Designing a nanobody against the hydrogenase assembly chaperone HypC/HupF

Target, HypC/HupF from Pseudomonadota: MCLAVPMQVLEVNGLIARCSALGELRDLNLVLLMHEDIRPGDHLVAHRGQALRRVSAQEAAESLALFEQMLVAPATALEQP

Starting nanobody, numbered sequentially along the chain: QVQLVETGGGLVQAGGSLRLSCAASGSTSSINNMGWFRQAPGKEREFVATIFFDDGSTYYADSVKGRFTISRDNGKNMVYLQMHSLKPEDTAIYYCAALWYDTSGGGQWIYYWGQGTQVTVSS

Predicted structure:
Amino acid sequence: MCLAVPMQVLEVNGLIARCSALGELRDLNLVLLMHEDIRPGDHLVAHRGQALRRVSAQEAAESLALFEQMLVAPATALEQP
Amino acid sequence: QVQLVETGGGLVQAGGSLRLSCAASGSTSSINNMGWFRQAPGKEREFVATIFFDDGSTYYADSVKGRFTISRDNGKNMVYLQMHSLKPEDTAIYYCAALWYDTSGGGQWIYYWGQGTQVTVSS
Repeated sequence: MCLAVPMQVLEVNGLIARCSALGELRDLNLVLLMHEDIRPGDHLVAHRGQALRRVSAQEAAESLALFEQMLVAPATALEQP
Repeated sequence: QVQLVETGGGLVQAGGSLRLSCAASGSTSSINNMGWFRQAPGKEREFVATIFFDDGSTYYADSVKGRFTISRDNGKNMVYLQMHSLKPEDTAIYYCAALWYDTSGGGQWIYYWGQGTQVTVSS
């Protein structure tokens, strides 16, 4: 799937953020964002366990809404970019 | 253990180009991604670009998108940072980094850093 599901930071310990997405807990490495002040409540997108970018709450809500629309659409493969 | 050696730094005029190289040697089979970070005097080290070894995907800091390109030699542990349209604010020590996730002992991220190569962009 090409659509990244945003993850919300619950706590930060050094370069590790414990995050929540779709009811599951995941730890993300923050080294690519080491120059930013990542805090609980922030939303992140990630690849292979590393956070790539902080996104706004609005962007996160829009991405989640789009993902949820794909889950309720007629059964077809998710579109590739 | 992994050793990283950066080359290609130097002095360049604004608007110019440079290509940085990073060679990784040692126990390199478990590298998750390699990339570049930079640190200007008096500032915190910041991310520049990374390339993931599993699928070749790349990601860039917003400040360098469209000007810098990270690439990797297929089958080698060499990564490159091609820099174009350089600006004085790109002046920094550029560090190569390699990251891996070590599953022994319950899992942890391991970071390897090079010693850095200086890039100076004059106006």

All structures and binding outcomes described here came from computation, and none was measured.

Step 1. The starting design, the initial running best, received F52→E/L99→F. Binder F52, in CDR2, had rested against target H47, R48 and L52, and L99, in CDR3, against target V31. Predicted binding was much weaker, and the changes were dropped. No reliable pose emerged. Glutamate may have been a poor substitute for a broad nonpolar ring, or phenylalanine too bulky beside V31.

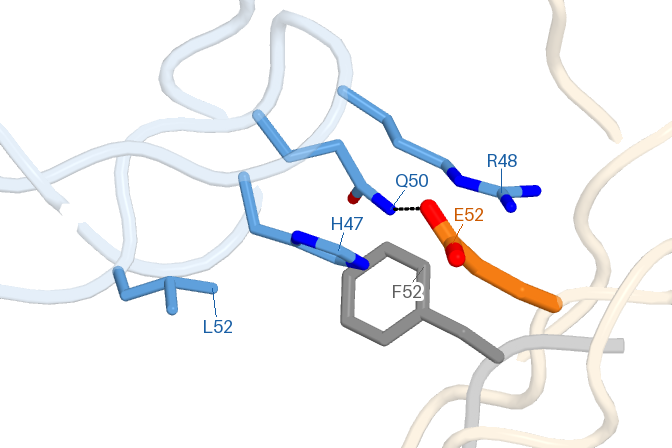
F52→E beside target H47, R48, Q50 and L52, with the old side chain gray, the new one orange and target residues blue. Throughout, dashed lines are the polar contacts of just the one model drawn; the text follows the consensus of the predictions, so the two can differ.

Step 2. The changes were D54→A/D55→Y/Y111→A. In CDR2, D54 had formed a salt bridge with target R48, while D55 only grazed target H47. In CDR3, Y111 had hydrogen-bonded to target N29 and lain against N29 and V31. Predicted affinity was far lower than for the running best, and the variant could not be placed confidently. The alanines removed both a charge partner and an aromatic surface, and either loss could have mattered.

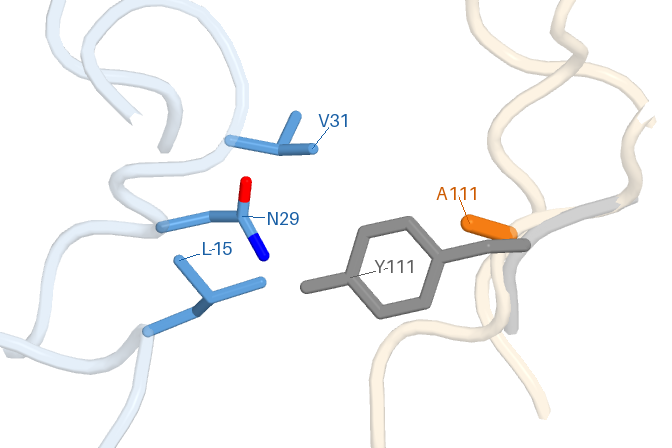
Y111→A near target L15, N29 and V31, with the variant laid onto the earlier pose.

Step 3. N32→Q/F52→T/Y59→M altered CDR1 and CDR2. Binder N32 had brushed target R48 and Q50, F52 had covered target H47, R48 and L52, and Y59 had leaned on L52 and hydrogen-bonded to its backbone. This was a much poorer predicted binder, with no dependable pose. Removing both rings around target L52 was a plausible cause.

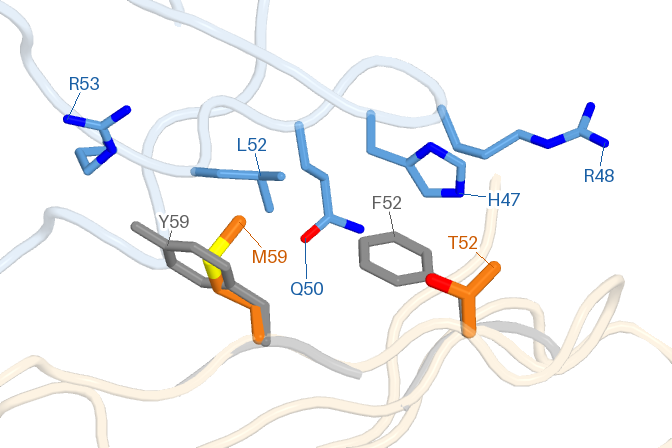
F52→T/Y59→M near target H47, R48, Q50, L52 and R53, superimposed on the earlier pose.

Step 4. D54→N/Y111→Q replaced the salt-bridge partner of target R48 and the ring against target N29 and V31. Predicted affinity was lower, so the running best stood. The pose shifted: binder N54 had no stable contact, while Q111 hydrogen-bonded to the backbone of target N13 and L15 and touched G14 and I16. Binder N33 switched its hydrogen bond from target Q50 to N29, and the framework gained contacts with target L15 and M34 while losing ones with V31 and H35. The new contacts apparently did not repay the loss of the original anchors.

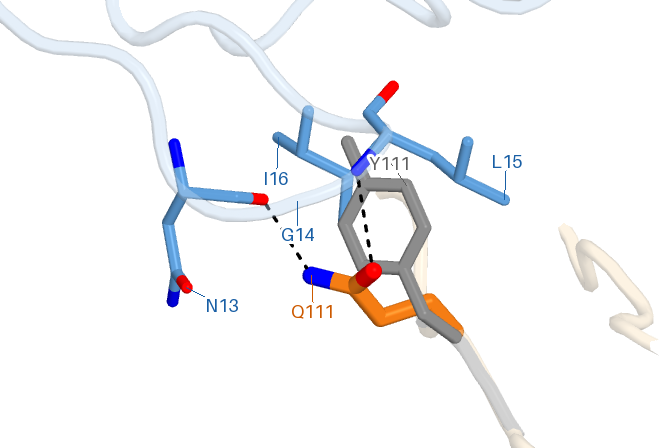
Y111→Q near target N13, G14, L15 and I16, with the old binder laid onto the new pose.

Step 5. Next came D54→S/D55→N/W109→F. Binder D54 had paired with target R48, D55 had lain at the edge of target H47, and W109, in CDR3, had spread over target N29, G49 and Q50. The variant was expected to be a much weaker binder, and its placement was uncertain. Losing the negative charges near R48, shrinking the tryptophan ring, or both could have been responsible.

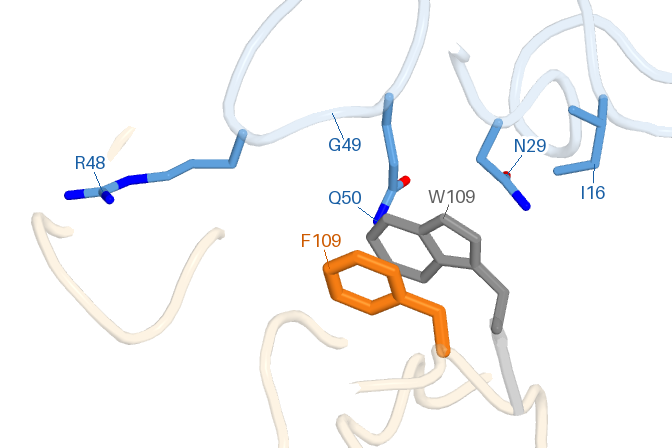
W109→F near target I16, N29, R48, G49 and Q50, shown in the earlier pose.

Step 6. T28→I changed a CDR1 residue that had no lasting contact with the target. Predicted binding was stronger, and this became the running best. I28 made no steady contact either. Elsewhere, binder N32 gained a hydrogen bond to the backbone of target R48, Y59 reached target R53, and N33 traded its hydrogen bond with target Q50 for packing. The benefit was presumably indirect, perhaps through the shape of CDR1.

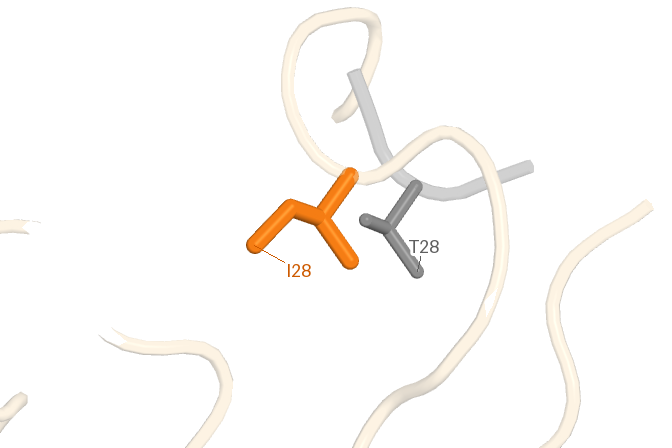
T28→I, with no target residue close enough to be drawn.

Step 7. The changes were N32→Q/Y59→L/L99→Q. Binder N32 had hydrogen-bonded to target R48, Y59 had bonded to the backbone of target L52 and touched L52 and R53, and L99 had met target V31. Predicted affinity was far lower, no convincing pose was found, and the changes were discarded. Each had a possible cost: Q32 was longer, L59 had no side-chain hydrogen-bonding group, and Q99 offered a polar amide to a nonpolar valine.

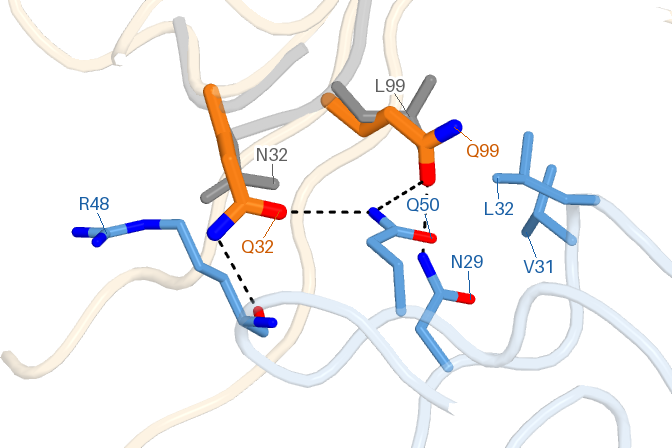
L99→Q/N32→Q near target N29, V31, L32, R48 and Q50.

Step 8. Y59→H alone replaced the ring that had touched target L52 and R53 and bonded to the L52 backbone. Predicted binding was about the same, and the running best kept tyrosine. H59 preserved both interactions with L52 but no longer reached R53, while binder N33 returned to hydrogen bonding with target Q50. A smaller ring that could still donate a hydrogen bond seemed sufficient.

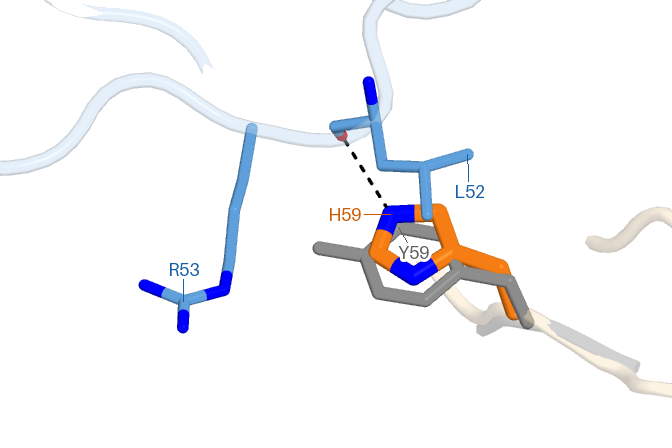
Y59→H beside target L52 and R53.

Step 9. N33→S/F53→W/Y59→H followed. Binder N33 had lain against target Q50, F53 in CDR2 had made no steady contact, and Y59 had engaged target L52 and R53. The variant was a better predicted binder, and all three changes were carried forward. S33 hydrogen-bonded to Q50, H59 held L52 as in step 8, and W53 remained without a stable partner. Binder N32 also gained a hydrogen bond to Q50, and D55 and S57 gained bonds to target H47. Since Y59→H alone had been neutral, the gain probably involved one or both of the other changes, which may have seated the loops closer to these polar groups.

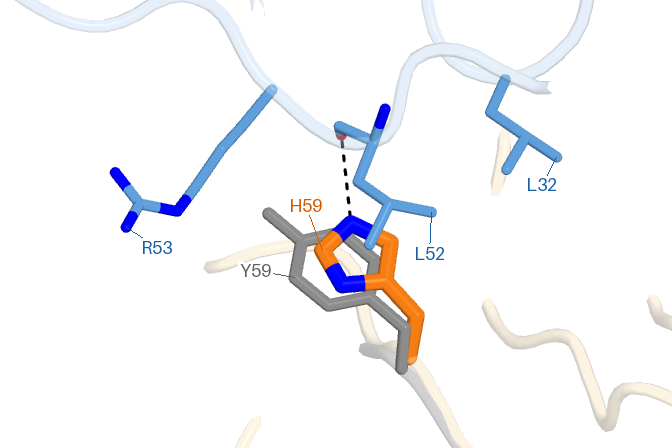
Y59→H near target L32, L52 and R53.

Step 10. W100→E/T103→R changed two CDR3 residues, neither of which had steadily touched the target. Predicted affinity was higher, making this the running best. R103 hydrogen-bonded to the backbone of target P81, the last residue of the sequence shown, while E100 had no persistent contact. Arginine's long reach may have helped, although its effect could not be separated from that of replacing the tryptophan.

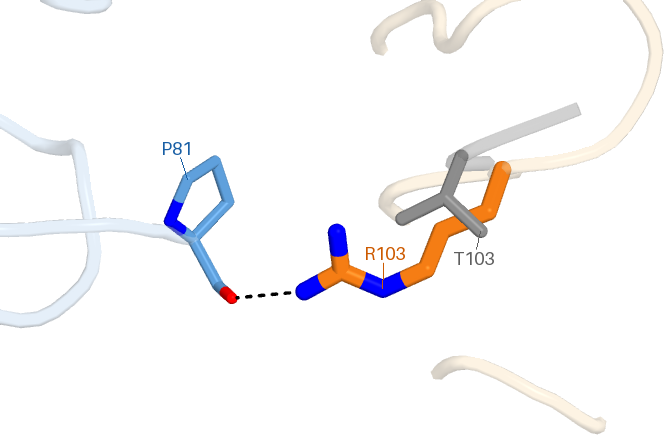
T103→R beside target P81.

Step 11. The changes were N32→Y/F52→N/H59→I. Binder N32 had hydrogen-bonded to target Q50 and the R48 backbone, F52 had contacted target H47, R48, Q50 and L52, and H59 had bonded to the L52 backbone. Much weaker binding was predicted, with no trustworthy pose, and the running best was retained. The variant probably gave up too much of the polar network and ring packing along this stretch of the target.

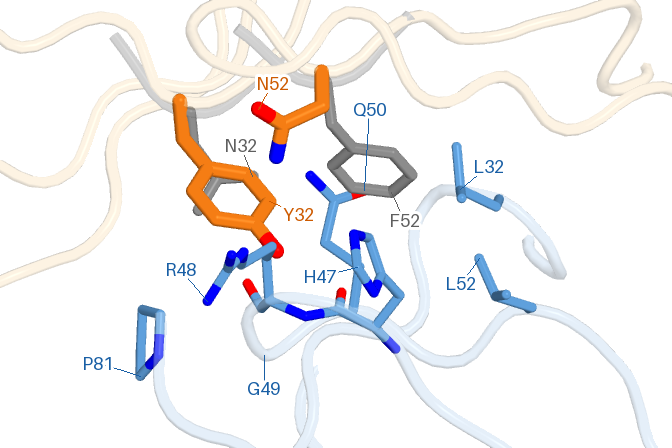
N32→Y/F52→N near target L32, H47, R48, G49, Q50, L52 and P81, laid onto the earlier pose.

Step 12. S57→P/R103→F/Y111→V replaced the binder's hydrogen-bond partners for target H47, P81 and N29, respectively. Y111 had also covered target L15, N29 and V31. The result was a far poorer predicted binder. P57 merely rested against H47, F103 had no steady contact, and V111 reached only V31. Binder D54 lost its packing against target R48, although framework W113 picked up target M34. Nonpolar side chains could not supply the lost hydrogen bonds, which likely contributed.

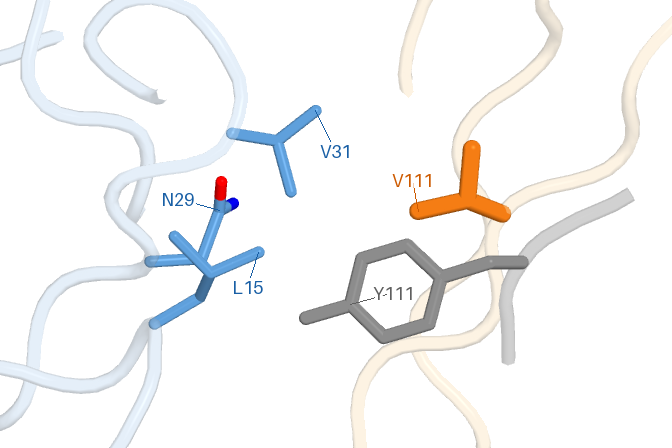
Y111→V near target L15, N29 and V31.

Step 13. L99→M changed the CDR3 leucine that by now touched target V31 and Q50. Predicted affinity was essentially unchanged, and leucine stayed. M99 kept the V31 contact but lost Q50, suggesting that nonpolar contact with the valine was this position's main job.

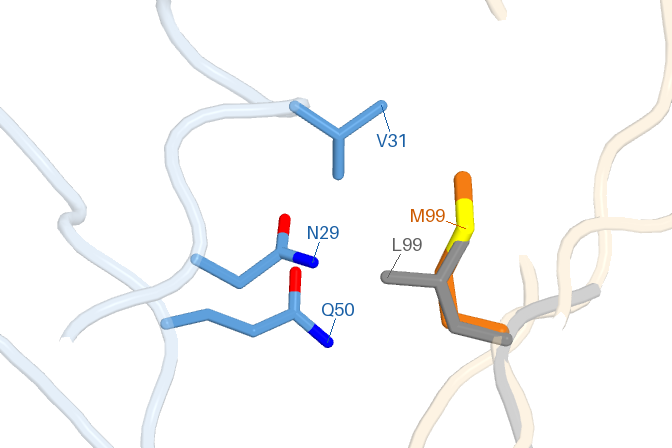
L99→M near target N29, V31 and Q50.

Step 14. N32→D/H59→Y altered the binder residues that had hydrogen-bonded to target Q50 and the R48 backbone, and to the L52 backbone, respectively. Predicted binding was weaker than for the running best. D32 made no stable contact, and Y59 touched target H47 and L52 without the backbone bond. Tyrosine and histidine had been comparable in step 8, so aspartate was the likelier cause, though the background had since changed. Unlike asparagine, its side chain could not donate a hydrogen bond to a backbone carbonyl.

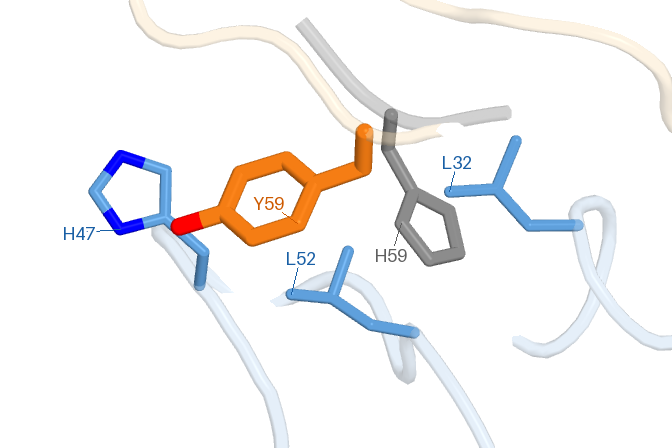
H59→Y near target L32, H47 and L52.

Step 15. S57→R replaced the small CDR2 residue that had hydrogen-bonded to target H47. The design was expected to be a much weaker binder and was set aside. It yielded no reliable pose. Arginine may have been too large for the site, or its positive charge unwelcome near target R48.

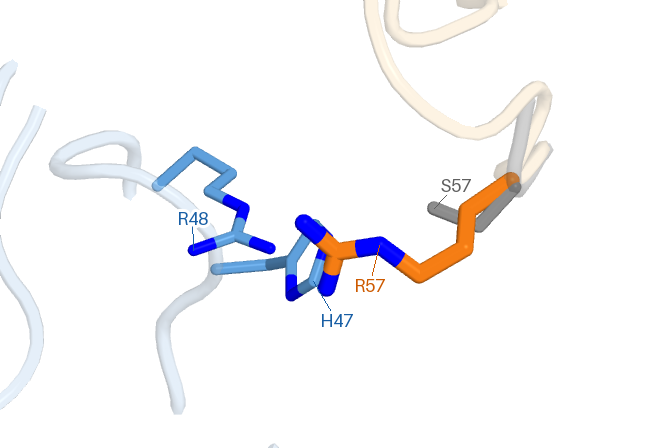
S57→R near target H47 and R48, superimposed on the earlier pose.

Step 16. L99→H/Y111→M changed two CDR3 residues that had both touched target V31. L99 had also met target Q50, and Y111 had contacted target L15 and hydrogen-bonded to N29. Predicted affinity was lower, and neither change was kept. H99 touched N29, V31 and Q50 and hydrogen-bonded to both amides, whereas M111 retained only V31. The added bonds apparently did not offset losing the tyrosine, or histidine carried its own cost beside the valine.

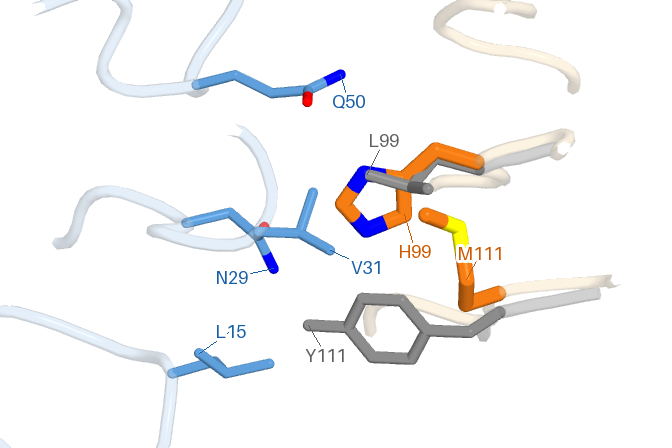
L99→H/Y111→M near target L15, N29, V31 and Q50.

Step 17. The changes were S33→Q/Y101→K. Binder S33 had hydrogen-bonded to target Q50, and Y101, in CDR3, had lain against target P81. Predicted binding was far weaker than for the running best, and the pose was unresolved. Glutamine may have crowded a site that accepted the shorter serine and asparagine, while lysine lacked a flat face for the proline.

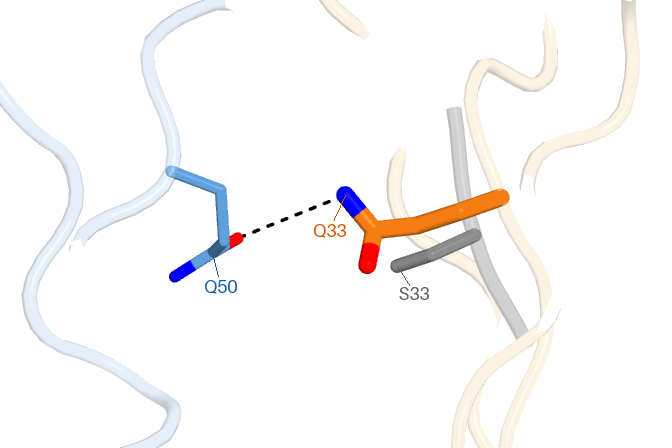
S33→Q beside target Q50.

Step 18. F52→H/Y111→P replaced the binder's rings against target H47, R48, Q50 and L52, and against target L15, N29 and V31. This was a much poorer predicted binder and was not kept. It adopted a different pose, with H52 hydrogen-bonding to the backbone of target M70 and V72, and P111 touching target A4, V5 and F67. Changing both anchors probably left too little to hold the original site.

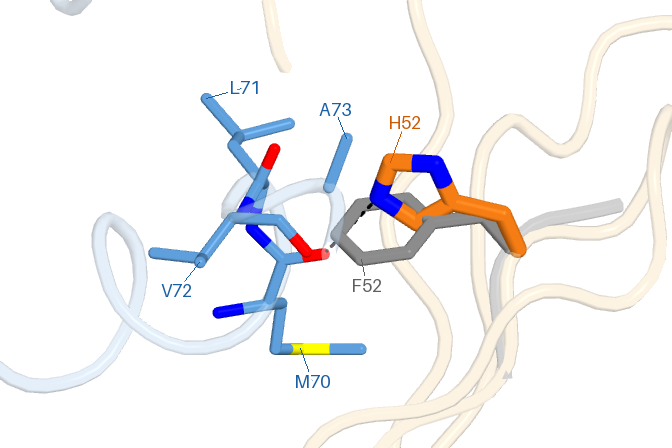
F52→H near target M70, L71, V72 and A73, with the old binder laid onto the new pose.

The best design overall was that of step 10, carrying T28→I/N33→S/F53→W/Y59→H/W100→E/T103→R. It had a confidently modelled interface and was a far better predicted binder than the starting design.

Final sequence: QVQLVETGGGLVQAGGSLRLSCAASGSISSINSMGWFRQAPGKEREFVATIFWDDGSTHYADSVKGRFTISRDNGKNMVYLQMHSLKPEDTAIYYCAALEYDRSGGGQWIYYWGQGTQVTVSS

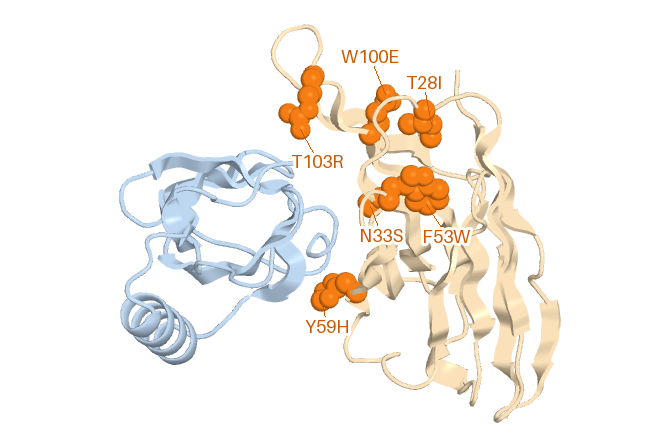
The final complex, with the target pale blue, the binder pale orange and side chains that differ from the start as orange spheres.

For this target, the predictions favored aromatic anchors surrounded by short polar side chains. Binder F52 covered target H47, R48, Q50 and L52, Y111 covered L15, N29 and V31, and W109 spanned N29, G49, Q50 and P81. Binder D54 supplied a negative charge for target R48, N32 an amide for the R48 backbone and Q50, S33 a hydroxyl for Q50, and D55 and S57 hydrogen bonds for H47. Histidine or tyrosine at binder position 59 suited target L52, and leucine or methionine at 99 suited V31. Binder Y101 and R103 engaged target P81, while framework F37, R45, E46 and F47 lay along target V31, L32, M34 and H35. Isoleucine at binder position 28 was favored despite making no steady contact.

The clearest thing to avoid was arginine at binder position 57. Predicted binding was also weaker whenever N32, F52, D54, W109 or Y111 was replaced, or position 59 lost its ring, although these changes always came with others and their individual costs remained uncertain.